# Fitting a helical minibinder to a STAS domain

How does a small protein grip a surface that is partly oily and partly charged? Covering nonpolar side chains is generally favorable, but covering a charge without offering it a partner is costly. Our target, a STAS domain-containing protein from Alteromonadaceae, poses both problems at one site.

Target sequence: MSALRLESTATGEFCLCGDFTRDNLTQVEDSQAQFWQQDRLKLNLAEVSRADMAGLAWLIDLVSQARHKSVSLQLENVPETLLKLAKISDVQELLPLQ

Starting binder, 81 residues: MSEEEKRRRFLIRTIKTILPVLFGIDPDDELDELSPEQLDKLLDAAEEIINDGEVWSKKRKRRAFKSVKAALKAFKALEEN

Backbone model:
Amino acid sequence: MSALRLESTATGEFCLCGDFTRDNLTQVEDSQAQFWQQDRLKLNLAEVSRADMAGLAWLIDLVSQARHKSVSLQLENVPETLLKLAKISDVQELLPLQ
Amino acid sequence: MSEEEKRRRFLIRTIKTILPVLFGIDPDDELDELSPEQLDKLLDAAEEIINDGEVWSKKRKRRAFKSVKAALKAFKALEEN
Repeated sequence: MSALRLESTATGEFCLCGDFTRDNLTQVEDSQAQFWQQDRLKLNLAEVSRADMAGLAWLIDLVSQARHKSVSLQLENVPETLLKLAKISDVQELLPLQ
Repeated sequence: MSEEEKRRRFLIRTIKTILPVLFGIDPDDELDELSPEQLDKLLDAAEEIINDGEVWSKKRKRRAFKSVKAALKAFKALEEN
């Protein structure tokens, strides 16, 4: 229930599932290498149940890496808790909500 | 690599990501000196400052964060001496 998983759903498409928080984010850290093997990356967050500042930071860092590697990143179904935190943090414009 | 060291590296990376964006602070090597428990407390403080200080200027948020970091480092130094 509190675990975090990263699952490939199609070429260049991934689902992030579970508790998107500091206690669980290391569980998906080794899986990130898969992201950089394509020109376009979609990350679906519909199955995220909780999120915190570490989750937001993880997304900000992912956007920075995608830009550096010239990978087109799209975030889908970002939870309201992350959108609220991004708004309060004045960083919502950094997120590629396509 | 141990789970503890993975967590420590993750916490440091997380804080280094948020410092310039949220607080206007350039990260430094002092984070590498903190324990995982201290890094957790620092990230908790960052969250609280952003949530509780929503109406605060960025400068006030920065000052609050730096104060917490200094306190955490000072406590560790006292324990070691």

None of these binders has been made or tested; structures and binding effects alike are predictions. Each step changes the parent, the best design so far, and is judged against it. Changed residues always belong to the binder.

## Step 1: Leu22Phe + Asp40Ser + Glu47Leu

Q: Leu22 rests against the target's Met53 and Ser89. Asp40 and Glu47 form salt bridges with the target's Arg22, and Glu47 also hydrogen-bonds to its Met53 backbone. Would Leu22Phe + Asp40Ser + Glu47Leu disrupt predicted binding?

A: Yes, severely, and no reliable complex emerges. Removing two of the arginine's acidic partners is a plausible cause, though the bulkier phenylalanine may contribute.

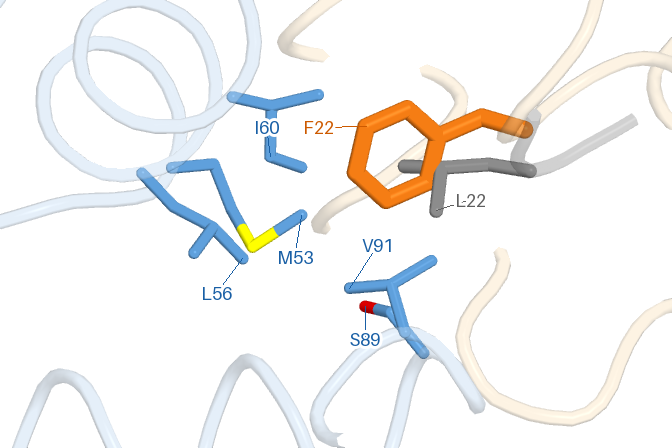
Leu22Phe near the target's Met53, Ser89 and Val91, with old side chains gray, new ones orange and target residues blue throughout the close-ups. The close-ups each come from a single predicted structure, whose polar contacts are dashed; the description keeps to bonds found in a majority of the models.

## Step 2: Asp40Gln + Ala46Tyr

Q: Asp40 holds the target's Arg22 by both side chain and backbone, while Ala46 grazes its Met53. Does Asp40Gln + Ala46Tyr push predicted affinity up or down?

A: Far down, with no dependable placement of the binder. Glutamine cannot supply the lost charge, and tyrosine may not fit where alanine does.

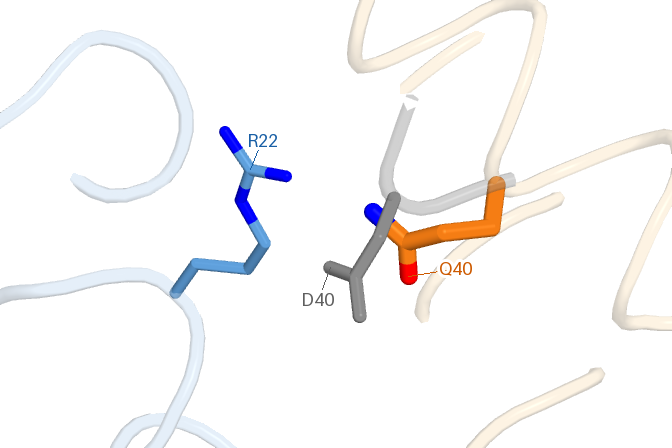
Asp40Gln beside the target's Arg22.

## Step 3: Leu43Val + Glu54Tyr

Q: Leu43 lies against the target's Arg22 and Met53, and Glu54, in a loop, against its Ile88. Can Leu43Val + Glu54Tyr out-bind the parent in the model?

A: No, it falls far short. The binding geometry is too uncertain for contacts to explain why, and the two changes cannot be separated here.

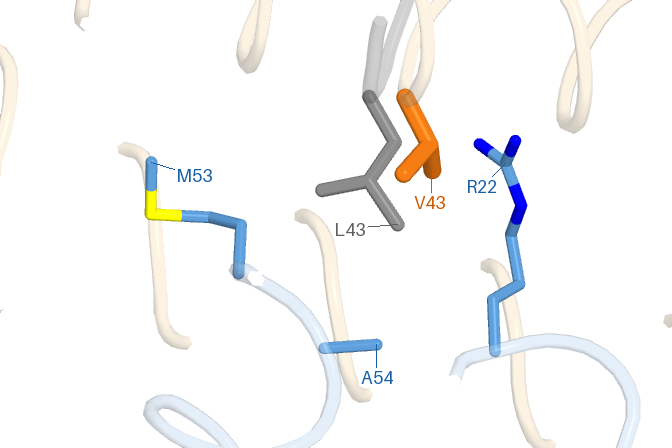
Leu43Val near the target's Arg22, Met53 and Ala54.

## Step 4: Asp40Tyr + Ile50Lys + Asn51Asp

Q: Asp40 pairs with the target's Arg22, Ile50 covers its Met53 and Ile88, and Asn51 brushes its Leu85 and Ile88. Does Asp40Tyr + Ile50Lys + Asn51Asp improve computed affinity?

A: No, it drops steeply, and no trustworthy pose is found. The changes remove a charge where the target offers a partner and add charges beside oily residues, both likely to be costly.

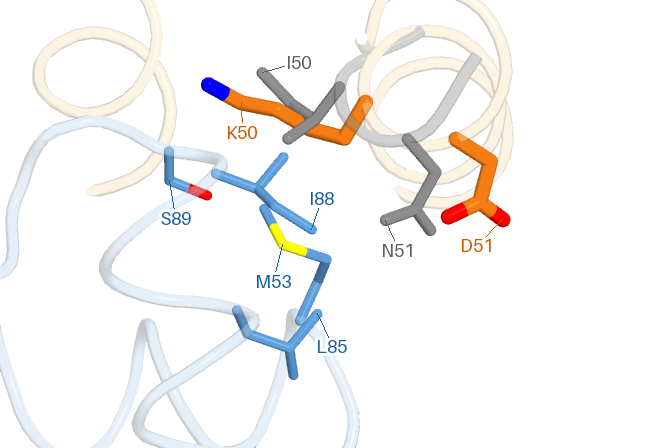
Ile50Lys + Asn51Asp near the target's Met53, Leu85, Ile88 and Ser89.

## Step 5: Phe10Val

Q: Phe10, on the first helix, touches the target's Arg22, Leu25, Thr26 and Ala54. Does Phe10Val undermine the parent's predicted grip?

A: No, it builds on it and becomes the parent. Val10 keeps the target's Leu25 and Thr26, leaves Arg22 and Ala54, and meets Glu29. The binder's Lys6 now reaches the target's Thr26, and Arg13 bridges to its Glu29. The smaller side chain probably lets the helix settle more comfortably.

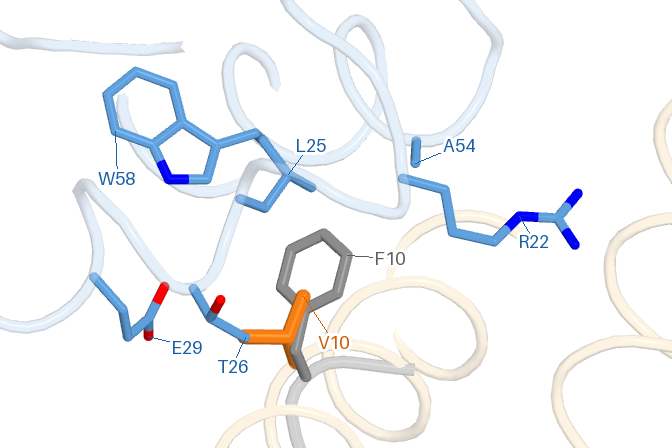
Phe10Val among the target's Arg22, Leu25, Thr26, Glu29, Ala54 and Trp58.

## Step 6: Arg7Glu + Thr14Val + Ala45Leu

Q: Arg7 forms a salt bridge with the target's Asp23, Thr14 sits on its Ala54, and Ala45 has no regular partner. Would Arg7Glu + Thr14Val + Ala45Leu disrupt modelled binding?

A: Yes, badly. Glu7 only skims the target's Thr26, Val14 stays on its Ala54, and Leu45 remains unengaged. The binder's Arg13 gains a hydrogen bond to the target's Gln32, but Asp40 and Glu47 lose theirs to the target backbone, and Ile50 leaves its Ile88. Reversing the charge near the target's Asp23 is the likeliest culprit.

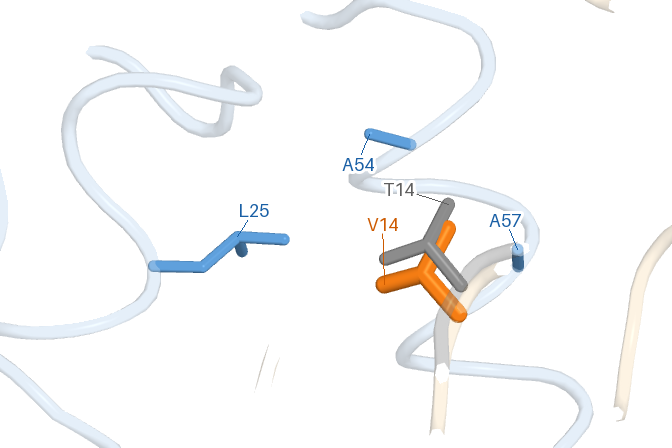
Thr14Val near the target's Leu25, Ala54 and Ala57.

## Step 7: Arg7Ser + Thr14Val + Asn51Val

Q: Arg7 again starts on the target's Asp23 and Thr14 on its Ala54, with Asn51 just reaching its Leu85 and Ile88. Which way does Arg7Ser + Thr14Val + Asn51Val move predicted affinity?

A: Down. Val14 adds the target's Ala57 and the binder's Val21 adds its Ile60, while Val51 stays marginal. However, Ser7 makes no salt bridge, and Glu47 loses its backbone hydrogen bond. These polar losses seem to outweigh the extra packing.

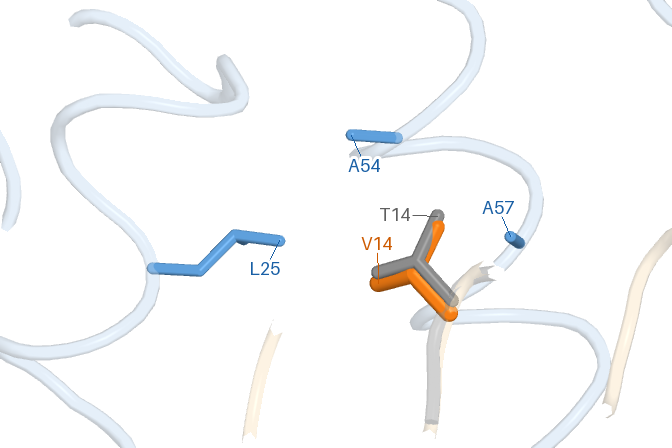
Thr14Val beside the target's Leu25, Ala54 and Ala57.

## Step 8: Val10Ala + Arg13Ala + Ile50Pro

Q: Val10 meets the target's Leu25, Thr26 and Glu29; Arg13 bridges its Glu29 and Asp61; Ile50 covers its Met53, Ile88 and Ser89. Is Val10Ala + Arg13Ala + Ile50Pro expected to out-bind the parent?

A: No, it falls well short, without a credible docked structure. The alanines remove packing surface and charge, and proline may distort the third helix.

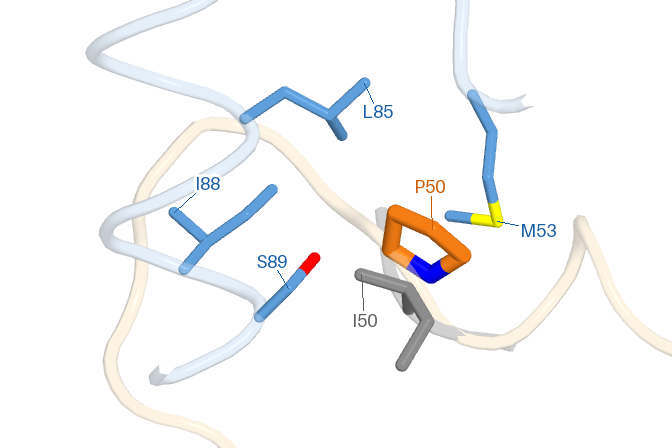
Ile50Pro, laid onto the parent's pose, near the target's Met53, Leu85, Ile88 and Ser89.

## Step 9: Leu22Ile + Leu43Val

Q: Leu22 contacts the target's Met53 and Ser89, and Leu43 now contacts just its Arg22. Does Leu22Ile + Leu43Val improve predicted affinity?

A: No, it holds about steady, so the parent stays. Ile22 keeps only the target's Ser89, Val43 keeps its Arg22, and the binder's Arg9 gains a salt bridge to its Glu29. Valine seems tolerable at 43, casting suspicion on Glu54Tyr in step 3, although that parent was different.

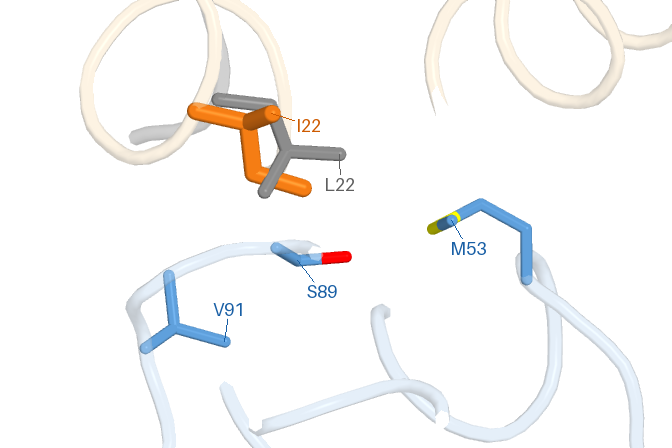
Leu22Ile near the target's Met53, Ser89 and Val91.

## Step 10: Ile50Ala

Q: Ile50, on the third helix, spans the target's Met53, Ile88 and Ser89. Does Ile50Ala undermine what the parent is predicted to do well?

A: Yes, it does. Ala50 makes only glancing contact with the target's Met53 and Ile88, and the binder's Leu11 comes off its Arg22. A methyl group appears too small to cover this oily patch.

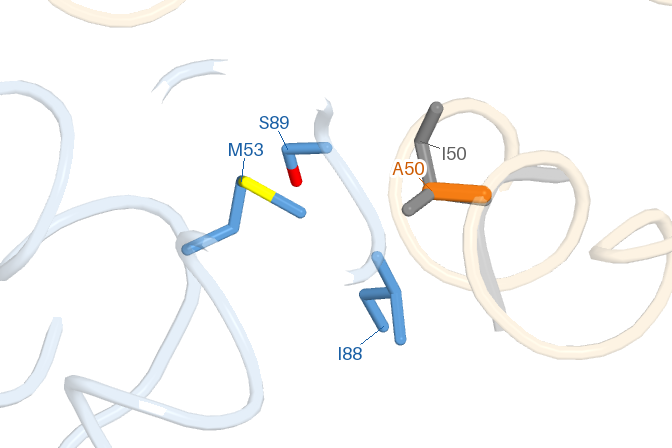
Ile50Ala facing the target's Met53, Ile88 and Ser89.

## Step 11: Lys6Arg + Val55Ala

Q: Lys6 leans on the target's Thr26 and pairs with its Asp30, while Val55, in a loop, has no consistent partner. Would Lys6Arg + Val55Ala disrupt computed binding?

A: No, it enhances it, and both changes carry forward. Arg6 keeps the target's Thr26 but shows no bridge to Asp30, and Ala55 stays unengaged. The binder's Leu43 regains the target's Met53, while Arg13 loses its Glu29. These contacts do not readily explain the gain.

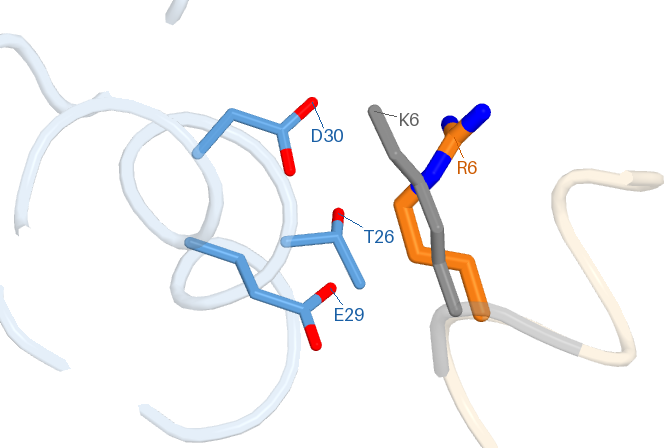
Lys6Arg near the target's Thr26, Glu29 and Asp30.

## Step 12: Arg7Lys + Arg13Thr + Asp40Arg

Q: Arg7, Arg13 and Asp40 form salt bridges with the target's Asp23, Asp61 and Arg22, respectively. Does Arg7Lys + Arg13Thr + Asp40Arg send predicted affinity up or down?

A: Sharply down, leaving the binder's position unresolved. Threonine removes a charge, and Arg40 would probably repel the target's Arg22. The lysine's share is unknown.

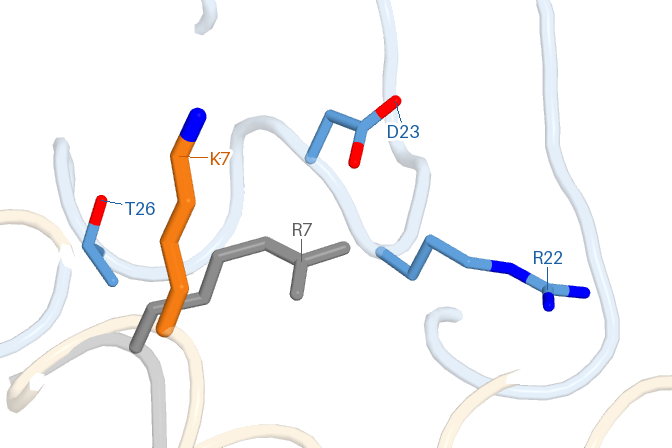
Arg7Lys near the target's Arg22, Asp23 and Thr26.

## Step 13: Leu11His

Q: Leu11, on the first helix, rests against the target's Arg22. Can Leu11His beat the parent's modelled binding?

A: No, it falls far short. His11 still touches the arginine, but the binder's third helix suffers: Leu43 leaves the target's Met53, Glu47 loses its hydrogen bond to that residue's backbone, and Ile50 leaves its Ser89. Leucine may brace the binder's helices in a way a polar ring cannot.

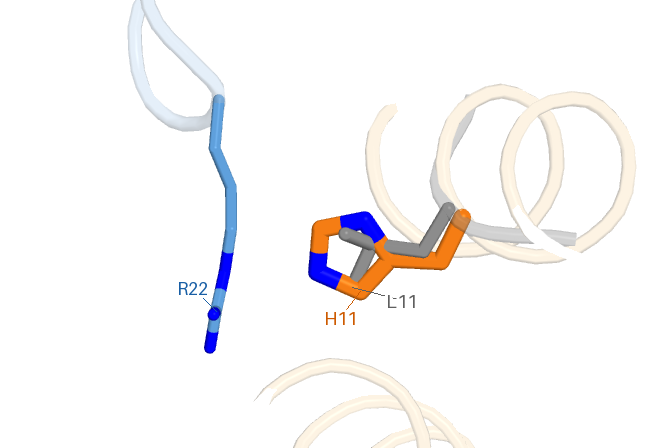
Leu11His beside the target's Arg22.

## Step 14: Arg9Lys + Asn51Glu

Q: Arg9 pairs with the target's Glu29, and Asn51 sits at the fringe of its Leu85 and Ile88. Does Arg9Lys + Asn51Glu improve expected affinity?

A: No, it stays about level, and neither change is kept. Lys9 has no lasting contact, while Glu51 settles against the target's Ile88. Either both effects are small or they cancel.

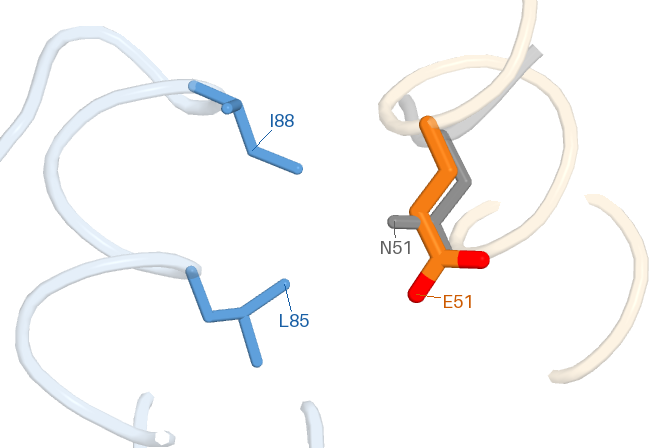
Asn51Glu near the target's Leu85 and Ile88.

## Step 15: Thr17Ile + Pro36Val + Ile50Ala

Q: Thr17 lies over the target's Ala57, Ile60 and Asp61, Pro36 has no stable contact, and Ile50 covers its Met53, Ile88 and Ser89. Does Thr17Ile + Pro36Val + Ile50Ala undermine predicted binding?

A: Yes, it does. Ile17 keeps the same neighbors, Val36 gains none, and Ala50 retains only the target's Ile88. The binder's Arg13 trades the target's Asp61 for Glu29, and Ile18 leaves its Ala57. Since Ile50Ala is unfavorable alone, it may account for the decline.

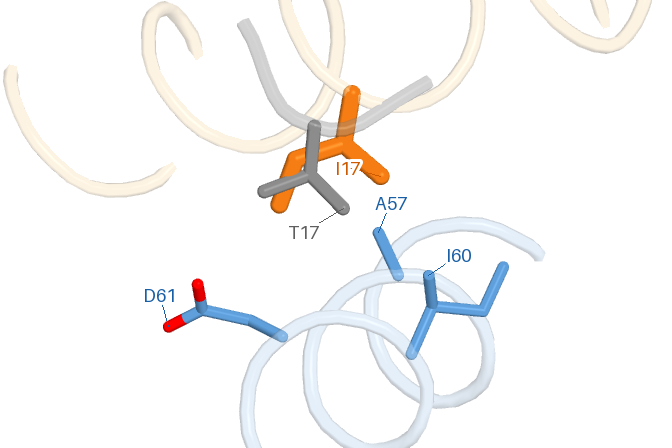
Thr17Ile over the target's Ala57, Ile60 and Asp61.

## Step 16: Thr14Val + Thr17Val + Leu22Val

Q: Thr14 touches the target's Ala54, Thr17 its Ala57, Ile60 and Asp61, and Leu22 its Met53 and Ser89. Would Thr14Val + Thr17Val + Leu22Val disrupt predicted binding?

A: No, it strengthens it, giving a new parent. Val14 adds the target's Ala57 and Trp58, Val17 keeps its neighbors, and Val22 retains only the target's Ser89. The binder's Arg13 regains the target's Glu29, though Leu11 eases off its Arg22, and Leu43 and Ile50 off its Met53.

Valine has threonine's shape with a methyl replacing the hydroxyl, which should suit this largely nonpolar surface. No change is isolated, but the result suggests that Thr14Val's companions cause the losses in steps 6 and 7.

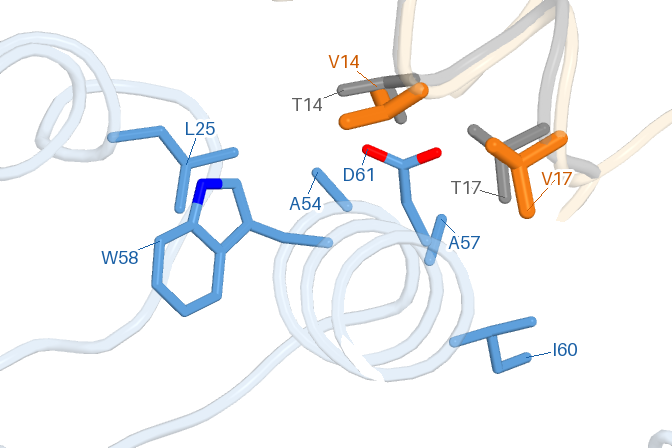
Thr14Val + Thr17Val near the target's Ala54, Ala57, Trp58, Ile60 and Asp61.

## Step 17: Arg7Lys + Leu11His + Lys58Glu

Q: Arg7 bridges to the target's Asp23, Leu11 lightly brushes its Arg22, and Lys58, on the fourth helix, has no regular partner. Where does Arg7Lys + Leu11His + Lys58Glu take computed affinity?

A: Far down. Lys7 meets the target's Thr26 instead of Asp23, and Glu58 and Asp40 face like charges in its Asp90 and Asp23, respectively. His11 hydrogen-bonds to the target's Arg22 backbone and Ile50 regains its Met53, but contacts with its Trp58 and Leu94 vanish, as does Glu54's with its Ile88. Histidine is already suspect, and repulsion probably adds to the cost.

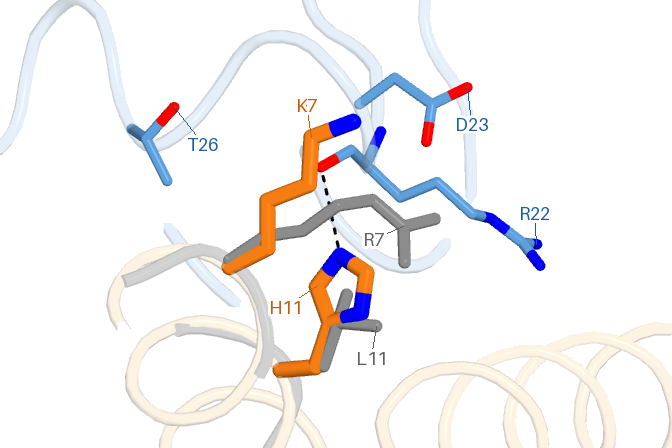
Arg7Lys + Leu11His near the target's Arg22, Asp23 and Thr26.

## Step 18: Glu3Ser + Leu11Glu + Glu47Tyr

Q: Glu3 hydrogen-bonds to the target's Thr26, and Leu11 grazes its Arg22. Glu47, though near the target's Asp52, pairs with its Arg22 and binds its Met53 backbone. Can Glu3Ser + Leu11Glu + Glu47Tyr out-bind the parent in the model?

A: No, it falls far behind, with no convincing complex. Losing the carboxylate at 47 and placing one at the formerly nonpolar position 11 are both plausible causes.

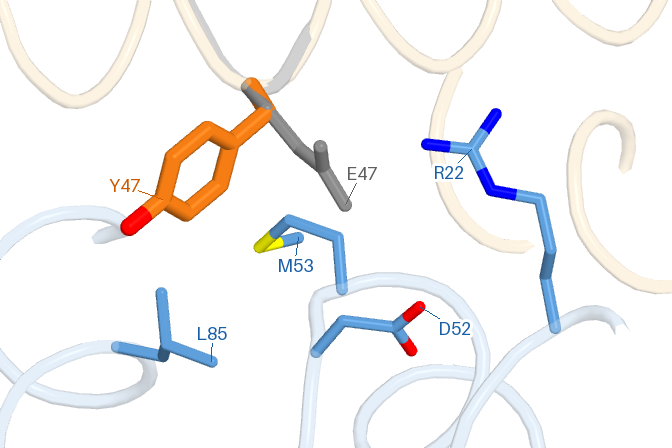
Glu47Tyr near the target's Arg22, Asp52, Met53 and Leu85.

## What this target wants

The best design comes from step 16 and carries Lys6Arg + Phe10Val + Thr14Val + Thr17Val + Leu22Val + Val55Ala. It is predicted to bind far better than the start, with a confidently modelled interface.

Final sequence: MSEEERRRRVLIRVIKVILPVVFGIDPDDELDELSPEQLDKLLDAAEEIINDGEAWSKKRKRRAFKSVKAALKAFKALEEN

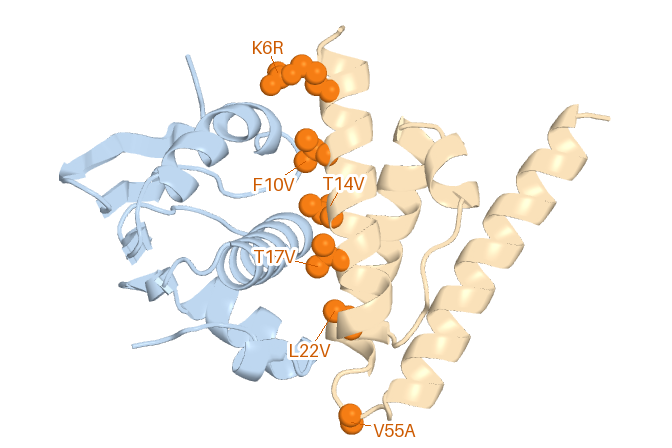
The final complex, with the target pale blue, the binder pale orange and side chains that differ from the start as orange spheres.

The predictions favor compact nonpolar side chains along the binder's first helix: valines at 10, 14, 17, 21 and 22, with Ile18, cover the target from Leu25 across Ala54, Ala57 and Trp58 to Val91 and Leu94. They also favor keeping Leu11, and isoleucine's bulk at 50 against the target's Ile88. Single changes support the choices at 10, 11 and 50; the rest is inferred from combinations and contacts.

Around that packing, the models favor matched charges. The binder's Asp40, Asp44 and Glu47 surround the target's Arg22. Arg7 pairs with the target's Asp23, Arg13 with its Glu29 and Asp61, and, in the final model, Arg6 with its Asp30. Positions 9, 43 and 51 look more forgiving.

The predictions argue against a large ring at 10, polar residues at 11, and shrinking or charging position 50. They also discourage replacing Arg7, Arg13, Asp40 or Glu47, since every variant that does so is predicted to bind worse.